Researcher: The target is a DUF86 domain-containing protein from the Microgenomates group: MKKIPTPYLEDILKSIQLIEAYLEKIDKNKQIFEADTEKQDSIIRRLEIIGEATKRLRTDFTDQFANIPWRKMTGMRDVLIHDYDEVDLELVWNVVIDELPELKRSINKIIAADSSI

The starting binder is a nanobody, numbered sequentially along its chain: QVQLQESGGGLVQTGGSLRLSCKASGRTLIISRMAWSRQAPGKQREFVASIAWSTGNTYYSGSVKGRFTVSRDNAKETVYLQMNDLKPEDSAVYYCAALELLAILNLREDDIYWGRGTQVTVSS

The two are predicted to dock like this:
């Protein structure tokens, strides 16, 4: 069994936790988010870091946890940020509010399931 | 993969109520969102309502907002659609759908699991 790449998974978790903190500062209010370019940029940067950390994961590891959408995680930036300024704020919001909590839980399960087999 | 089984459809009079259920089974850990869509004869399938699995946040089409309520029971891996104040234009086959985690980033046919549907008929 291949070793769990815990440092990369923790980088992903840390970025999710920062996004959660940013959302709390705006009371998870979509209208405030849509008007706050500083929070928009901070959240988008964290999403990019998640994708970058995911690219560091080896295929032999990611194949073991196929229920996690690793490829969608690495491609997140390209979907969320179009060339020359177009950010899909609605999609960013849906991802961070409704999708990231489940992703966080899934990654925590990997770390918690550390096995000596 | 994920299997979905709808139930609760039937015949109801205008102004009446129905409650649909959708039971998920199989690889349900990959589900991030459950949705209801409907298709009337000769029309395209349309979105009705959805619920995010982890947060419980709900979303509704304008045509059903205020009359329909989507809810979930995570322990039973089941979602419900409570339909109140039903109208003849609500008559359709209602389909349950499950979306994988992050499927909203780039929707592909294989990112969505569909149930077989349940018929709702609202009489005048």
């Amino acid at each position: 069994m291949k070793k769990i790449p815990t440092p990369y998974l923790e980088d992903i978790l840390k970025s999710i936790q920062l996004i959660e903190a940013y959302l709390e500062k705006i009371d998870k209010n979509k209208q405030i988010f849509e008007a706050d370019t500083e929070k928009q940029d901070s959240i988008i940067r964290r999403l990019e870091i998640i994708g970058e950390a995911t690219k560091r994961l080896r295929t032999d590891f990611t194949d073991q946890f196929a229920n996690i959408p690793w490829r969608k995680m690495t491609g997140m930036r390209d979907v969320l940020i179009h060339d020359y300024d177009e950010v899909d704020l609605e999609l960013v919001w849906n991802v961070v509010i409704d999708e990231l909590p489940e992703l966080k839980r899934s990654i925590n399960k990997i770390i918690a399931a550390d096995s000596s087999i | 993969q994920v299997q979905l089984q709808e139930s609760g459809g039937g015949l109801v009079q205008t102004g009446g109520s129905l409650r649909l259920s959708c039971k998920a089974s199989g690889r349900t850990l990959i589900i991030s969102r459950m949705a209801w869509s409907r298709q009337a004869p000769g029309k395209q399938r349309e979105f009705v309502a959805s619920i995010a699995w982890s947060t419980g946040n709900t979303y509704y089409s304008g045509s059903v907002k205020g009359r329909f309520t989507v809810s979930r029971d995570n322990a039973k891996e089941t979602v419900y659609l409570q339909m109140n104040d039903l109208k003849p234009e609500d008559s359709a086959v209602y389909y349950c759908a499950a979306l994988e985690l992050l499927a909203i980033l780039n929707l592909r046919e294989d990112d969505i699991y569909w149930g077989r549907g349940t018929q709702v008929t609202v009489s005048s």

Where do they meet?

Modeller: On a mostly helical face of the target. The binder's CDR3 covers a hydrophobic patch that includes the target's Pro69, Met73, Met76, Val79, Leu91 and Val95, while CDR1 and CDR2 reach the target's acidic Asp98 and Glu99. All structures and outcomes here are computational estimates, and none has been measured. Each step is compared with the reference, the best design so far.

Researcher: Would serine in place of the binder's Ile104 improve our hit?

Modeller: No, a large predicted setback. This CDR3 isoleucine lies against the target's Leu91, Asn94, Val95 and Glu99, and the variant has no reliable pose. In this background, serine apparently cannot make up for the lost packing.

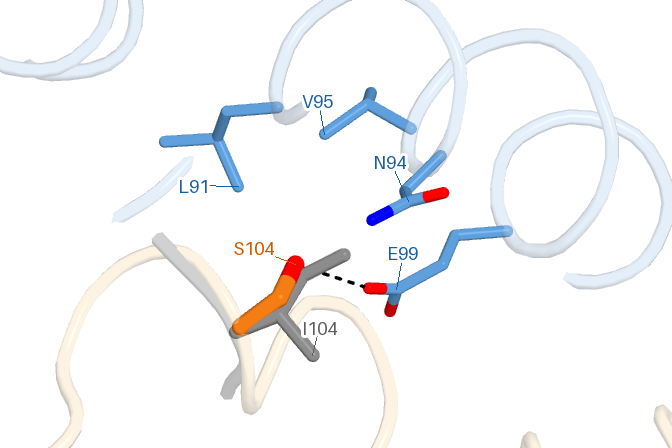
Serine in place of Ile104 by the target's Leu91, Asn94, Val95 and Glu99, with the old side chain gray, the new one orange and target residues blue. Each close-up shows one of several predicted models, with close polar atoms joined by dashes; the text counts only contacts that most of the models share.

Researcher: Tell me whether methionine in place of Leu29, leucine for Ile30, proline for Arg33 and tyrosine for Asp111 leave binding better or worse.

Modeller: Far worse, by prediction, with no dependable pose. The binder's Arg33 forms salt bridges with the target's Asp98 and Glu99, and its Asp111 with the target's Lys72. Removing both charges may be costly, but no mutation is isolated.

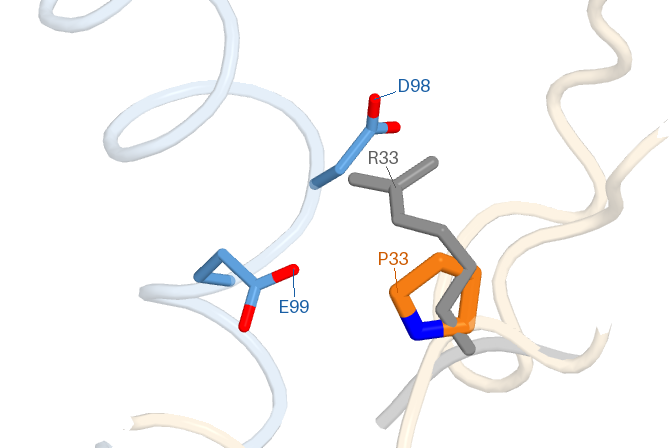
Proline in place of Arg33, laid onto the earlier pose, by the target's Asp98 and Glu99.

Researcher: What would you anticipate from glycine in place of Arg33 alone?

Modeller: A steep predicted decline, and no convincing complex. Glycine leaves this CDR1 position with nothing to offer the target's acidic pair, suggesting that the positive side chain helps anchor the binder.

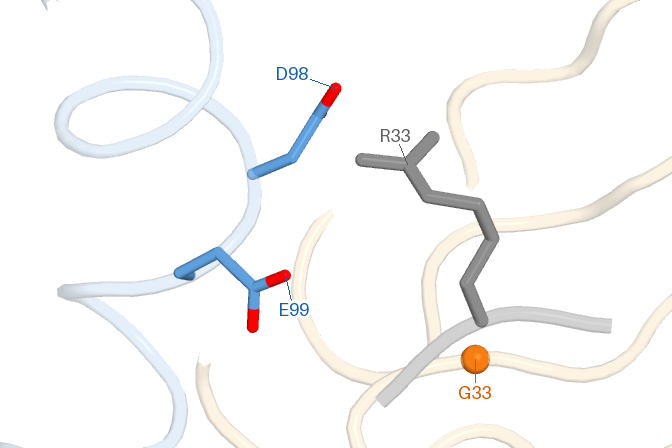
Glycine in place of Arg33 by the target's Asp98 and Glu99.

Researcher: What is the net effect of asparagine in place of Leu102?

Modeller: A large loss in predicted binding, without a settled pose. This CDR3 leucine nestles among the target's Pro69, Lys72, Met73 and Glu99. A polar amide is probably a poor match for the carbon-rich surface there.

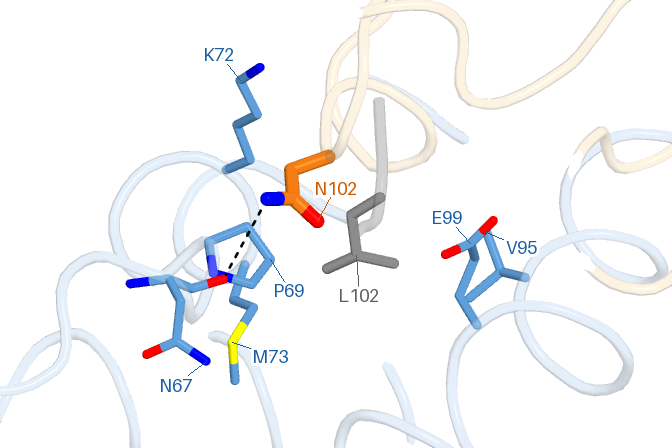
Asparagine in place of Leu102 by the target's Pro69, Lys72, Met73 and Glu99.

Researcher: How would the binder fare with lysine in place of Arg33?

Modeller: Likely worse than the reference. Lysine keeps the salt bridges to the target's Asp98 and Glu99, so the contacts don't explain the drop.

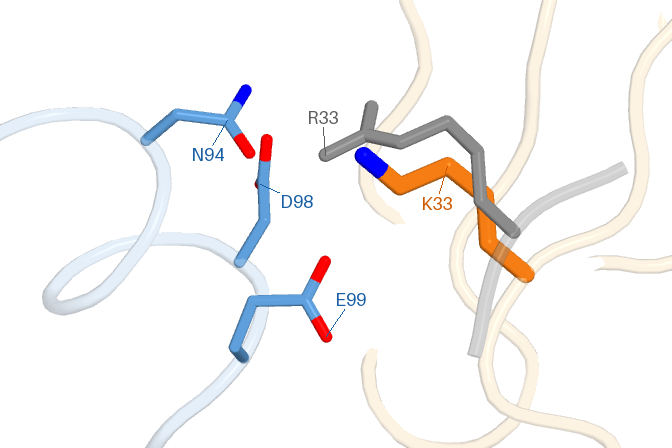
Lysine in place of Arg33 by the target's Asn94, Asp98 and Glu99.

Researcher: Would threonine in place of Ser32, serine for Ala52, alanine for Ile104 and serine for Arg108 improve things?

Modeller: No, a major predicted setback, with no trustworthy pose. In the reference, the binder's Ser32 hydrogen-bonds to the target's Glu99 and its Ala52 rests against the target's Asp98. Disturbing these or shrinking Ile104 could each contribute.

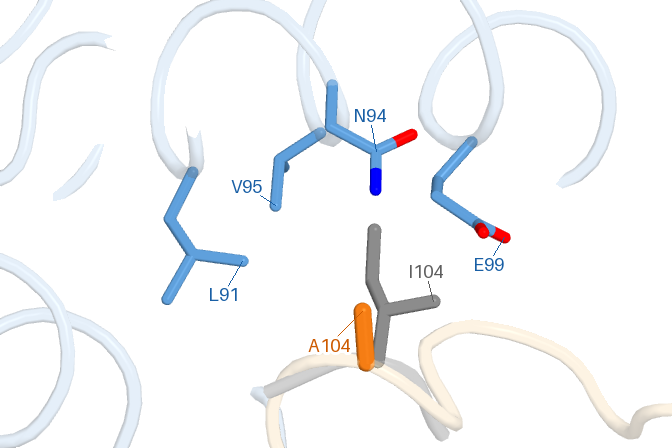
Alanine in place of Ile104 by the target's Leu91, Asn94, Val95 and Glu99.

Researcher: Is binding better or worse with glutamine in place of Leu102, leucine for Ile104 and tyrosine for Asn106?

Modeller: Much worse in the prediction, which cannot place the binder reliably. Another amide at binder position 102 echoes the asparagine result, though the accompanying CDR3 mutations prevent a firm attribution.

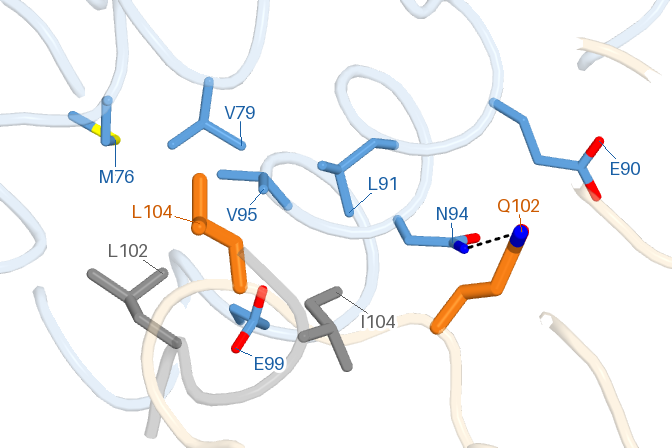
Leucine in place of Ile104 and glutamine in place of Leu102, with the target's Met76, Leu91, Val95 and Glu99.

Researcher: What do you expect from serine in place of Ile30?

Modeller: A predicted improvement, making this the reference. Like isoleucine, the CDR1 serine touches the target's loop residue Asn67, and the binder's Ser54 gains a hydrogen bond to the target's Glu102. A small polar residue may seat this edge more comfortably.

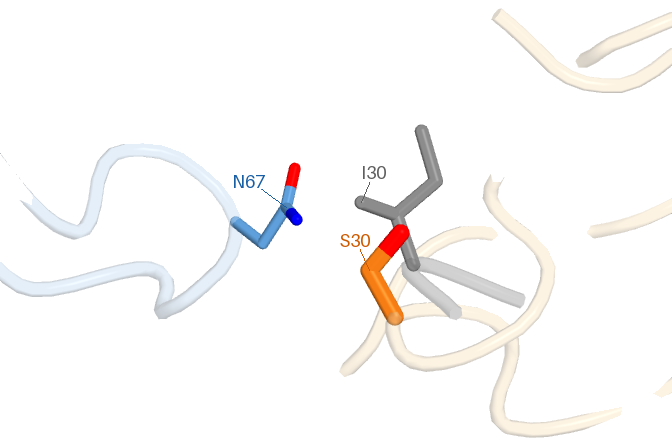
Serine in place of Ile30 by the target's Asn67.

Researcher: What is the net effect of isoleucine in place of Leu29, asparagine for Ser30, leucine for Trp53 and arginine for Ile104?

Modeller: A heavy predicted loss, with no credible pose. The binder's Leu29 and Trp53 make little or no contact. Arginine may fit badly beside the target's Leu91 and Val95, but any of these mutations could matter.

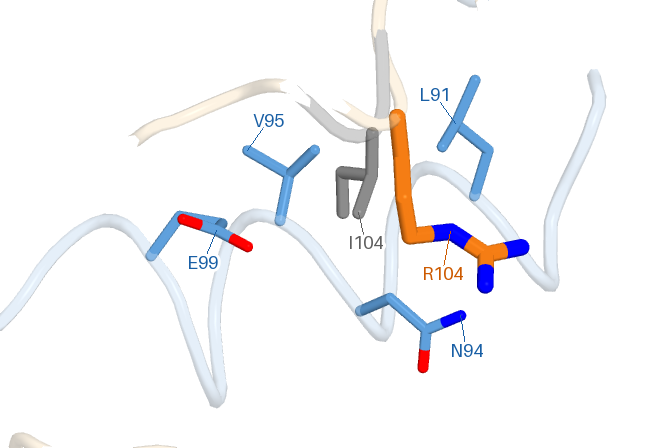
Arginine in place of Ile104 by the target's Leu91, Asn94, Val95 and Glu99.

Researcher: How would it fare with phenylalanine in place of both Leu29 and Leu102, lysine for Arg33 and serine for Ile104?

Modeller: Likely better, and all are carried forward. The binder's Phe102 keeps leucine's contacts and also reaches the target's Leu100 and Leu103. Its Ser104 trades packing for hydrogen bonds to the target's Asn94 and Glu99. Lys33 exchanges the salt bridges for a hydrogen bond to that same Asn94, while Phe29 only grazes the target. Ser104 and Lys33 each did harm alone earlier, so context evidently matters. The larger ring may compensate, but its share is not isolated.

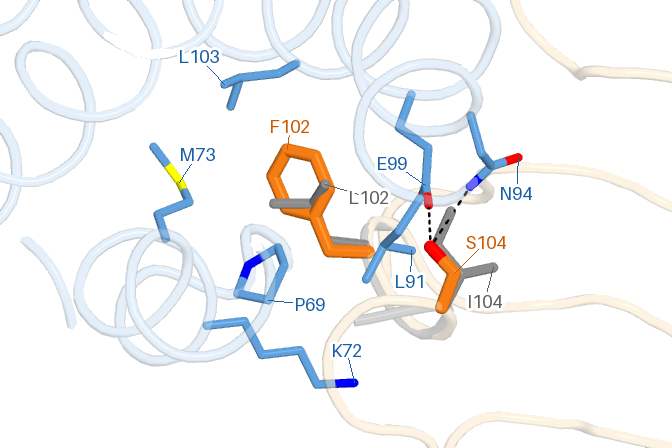
Phenylalanine in place of Leu102 and serine in place of Ile104, with the target's Pro69, Met73, Asn94, Glu99 and Leu103.

Researcher: Would alanine in place of Ser54, phenylalanine for Ala103, and isoleucine for both Ser104 and Leu105 be an upgrade?

Modeller: No, the prediction is a lateral change, so the reference stays. Binder positions 54 and 104 give up their hydrogen bonds, while Ile104 regains the target's Leu91. Ile105 covers much the same hydrophobic patch as leucine, and Phe103 hardly engages. Gains and losses may cancel.

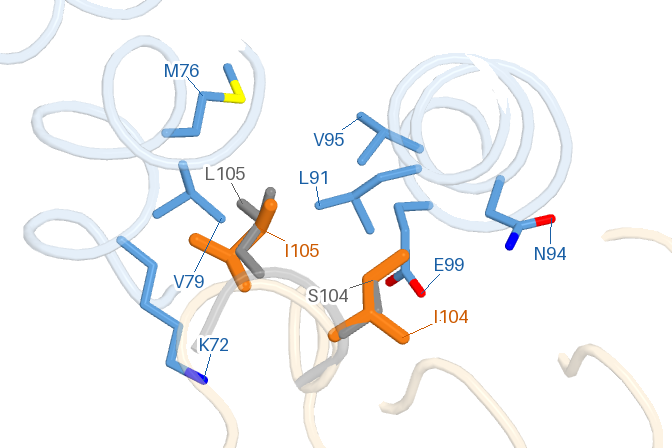
Isoleucine in place of Leu105 and Ser104, with the target's Met76, Val79, Leu91, Asn94 and Val95.

Researcher: Does glycine in place of Arg108 leave binding better or worse?

Modeller: Far worse, as modelled. Neither residue at this CDR3 position holds a lasting contact, so the effect is presumably indirect. The binder's Leu107 gains packing, but its Ser30 loses the hydrogen bonds it makes in the reference to the target's Asn67 and Ser106.

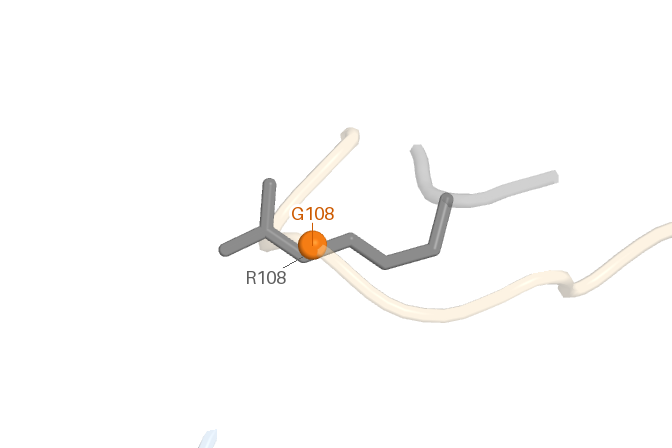
Glycine in place of Arg108, with the old binder laid onto the new pose and no target residue close enough to draw.

Researcher: What would you anticipate from serine in place of Phe29, isoleucine for Ser30, arginine for Lys33 and glycine for Ser104?

Modeller: A sharp predicted decline, with no secure pose. Isoleucine and glycine lack the hydroxyls through which the binder's Ser30 and Ser104 bond to the target. That is a plausible cause, though not a separable one.

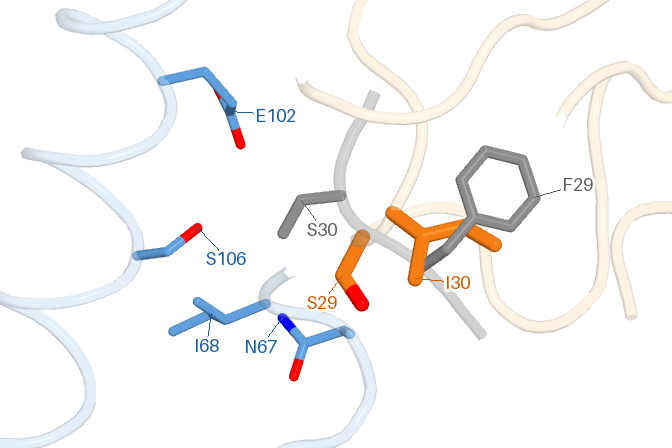
Isoleucine in place of Ser30 and serine in place of Phe29, with the target's Asn67, Glu102 and Ser106.

Researcher: What is the net effect of valine in place of Ile31?

Modeller: No net effect is predicted, and the reference stands. Both CDR1 side chains merely brush the target's Glu102, so trimming a carbon probably costs little.

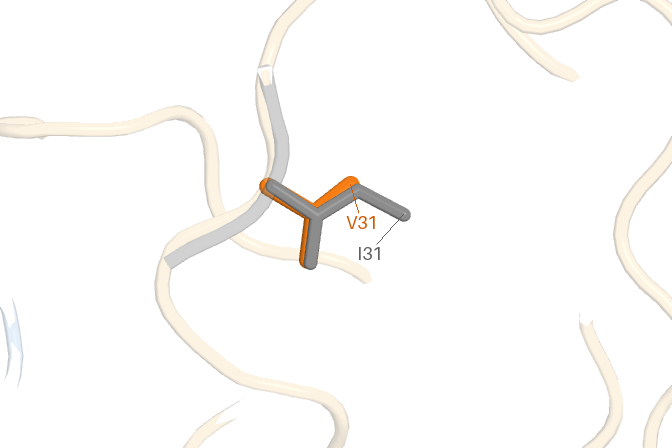
Valine in place of Ile31, with no target residue close enough to draw.

Researcher: How would the binder fare with alanine in place of Thr55 and glycine for both Asn106 and Arg108?

Modeller: Likely better, and this becomes the reference. In CDR2, Ala55 keeps threonine's contact with the target's Pro101. Gly106 loses a backbone hydrogen bond to the target's Lys72, and Gly108 stays out of contact. The binder's Leu107 settles against the target's Lys72 and Gly75, while its Leu105 lets go of the target's Leu80 and Val95. The glycines may let CDR3 rearrange, but Gly108 alone did harm, so the credit goes to the combination.

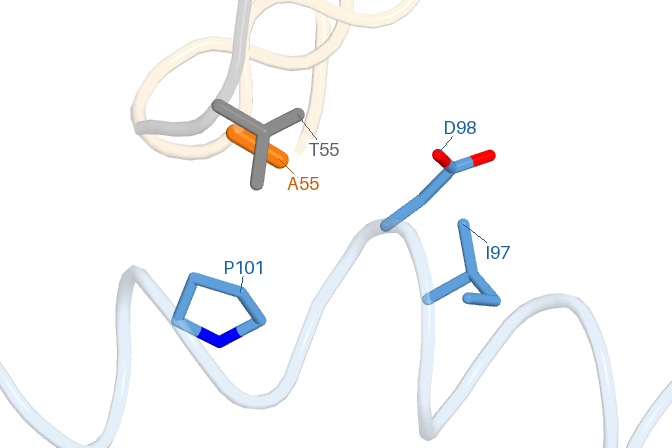
Alanine in place of Thr55 by the target's Ile97, Asp98 and Pro101.

Researcher: Would threonine in place of Ser32, serine for Asn57 and arginine for Phe102 improve our hit?

Modeller: No, a severe predicted setback, leaving no reliable pose. Arginine puts a charge where the ring meets the target's Pro69, Met73 and Leu103, close to its Lys72. The other mutations alter hydrogen-bonding residues and may share the blame.

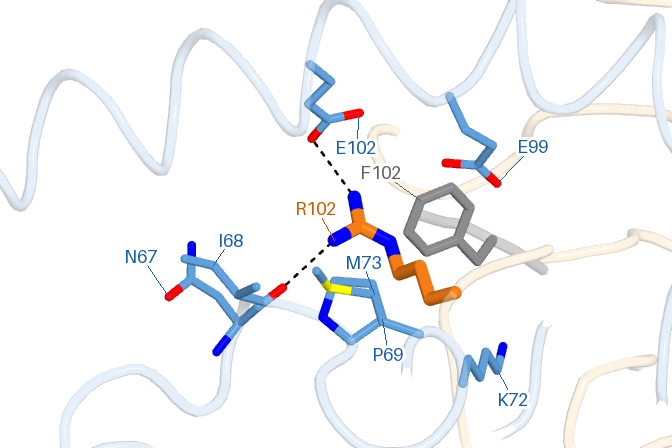
Arginine in place of Phe102 by the target's Pro69, Lys72, Met73 and Glu99.

Researcher: Is binding better or worse with glutamate in place of Thr28, tyrosine for Phe29 and alanine for Asn57?

Modeller: Far worse, by prediction. Binder positions 28 and 29 only skim the target's Asn67, before and after. In CDR2, alanine loses Asn57's hydrogen bonds to the target's Asp98 and Ile97 backbone, the likeliest cause, though it is not tested alone.

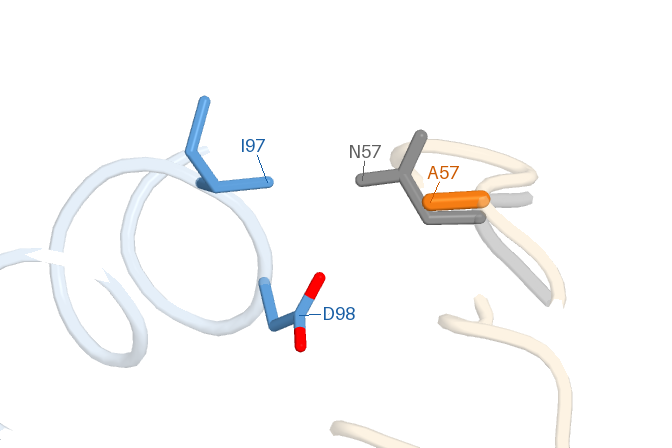
Alanine in place of Asn57 by the target's Ile97 and Asp98.

Researcher: What do you expect from histidine in place of Leu107?

Modeller: Essentially no predicted change, so leucine stays. Histidine gives up leucine's contacts with the target's Lys72, Gly75 and Val79, while the binder's Leu105 regains the target's Val95 and leaves Lys72. Packing at position 107 seems dispensable.

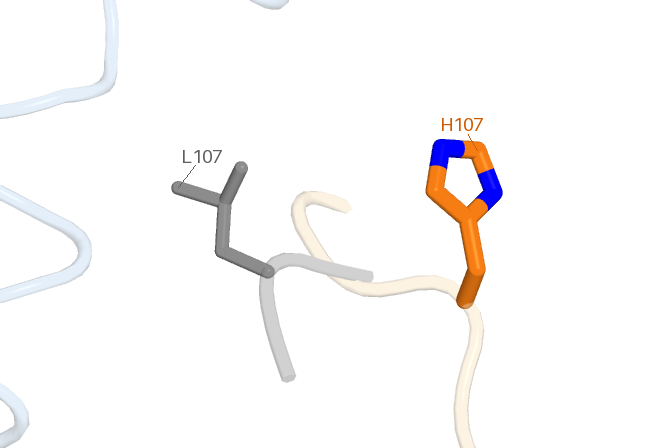
Histidine in place of Leu107, with the old binder laid onto the new pose and no target residue close enough to draw.

Researcher: Which design is best overall?

Modeller: The one carrying Phe29, Ser30, Lys33, Ala55, Phe102, Ser104, Gly106 and Gly108. It has a confidently modelled interface and is predicted to bind far better than the start: QVQLQESGGGLVQTGGSLRLSCKASGRTFSISKMAWSRQAPGKQREFVASIAWSAGNTYYSGSVKGRFTVSRDNAKETVYLQMNDLKPEDSAVYYCAALELFASLGLGEDDIYWGRGTQVTVSS

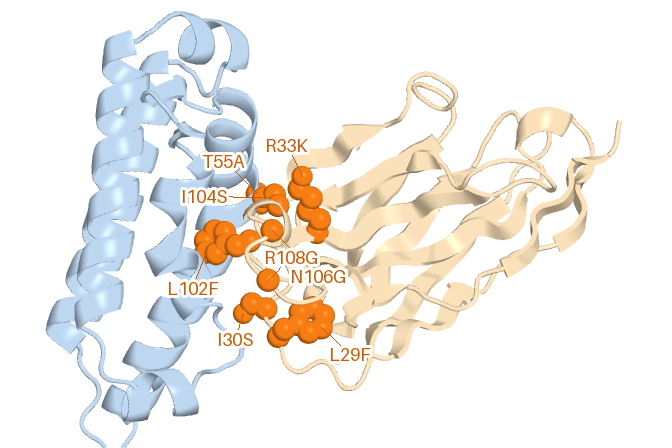
The final complex, with the target pale blue, the binder pale orange and side chains that differ from the start as orange spheres.

Researcher: So what does this target want from a binder?

Modeller: The predictions favor a hydrophobic CDR3 bordered by polar contacts. At binder position 102 they favor leucine or phenylalanine against the target's Pro69 and Met73, with Leu101 alongside and an aliphatic residue at 105 facing the target's Met76, Val79 and Leu91. Position 104 takes isoleucine or, with the accompanying mutations, a hydrogen-bonding serine.

Around the target's Asp98 and Glu99, they favor a positive side chain at binder position 33, and the best design keeps hydrogen bonds from Ser32, Asn57 and Tyr59. Its Asp111 pairs with the target's Lys72, and a small polar residue at 30 suits the target's Asn67. Binder positions 31 and 107 tolerate the replacements tried.

They disfavor polar or charged residues at binder position 102, removing the charge at 33 and, less certainly, shortening Asn57. They also caution against adopting Lys33, Ser104 or Gly108 singly, since each appears in an improved design only in combination.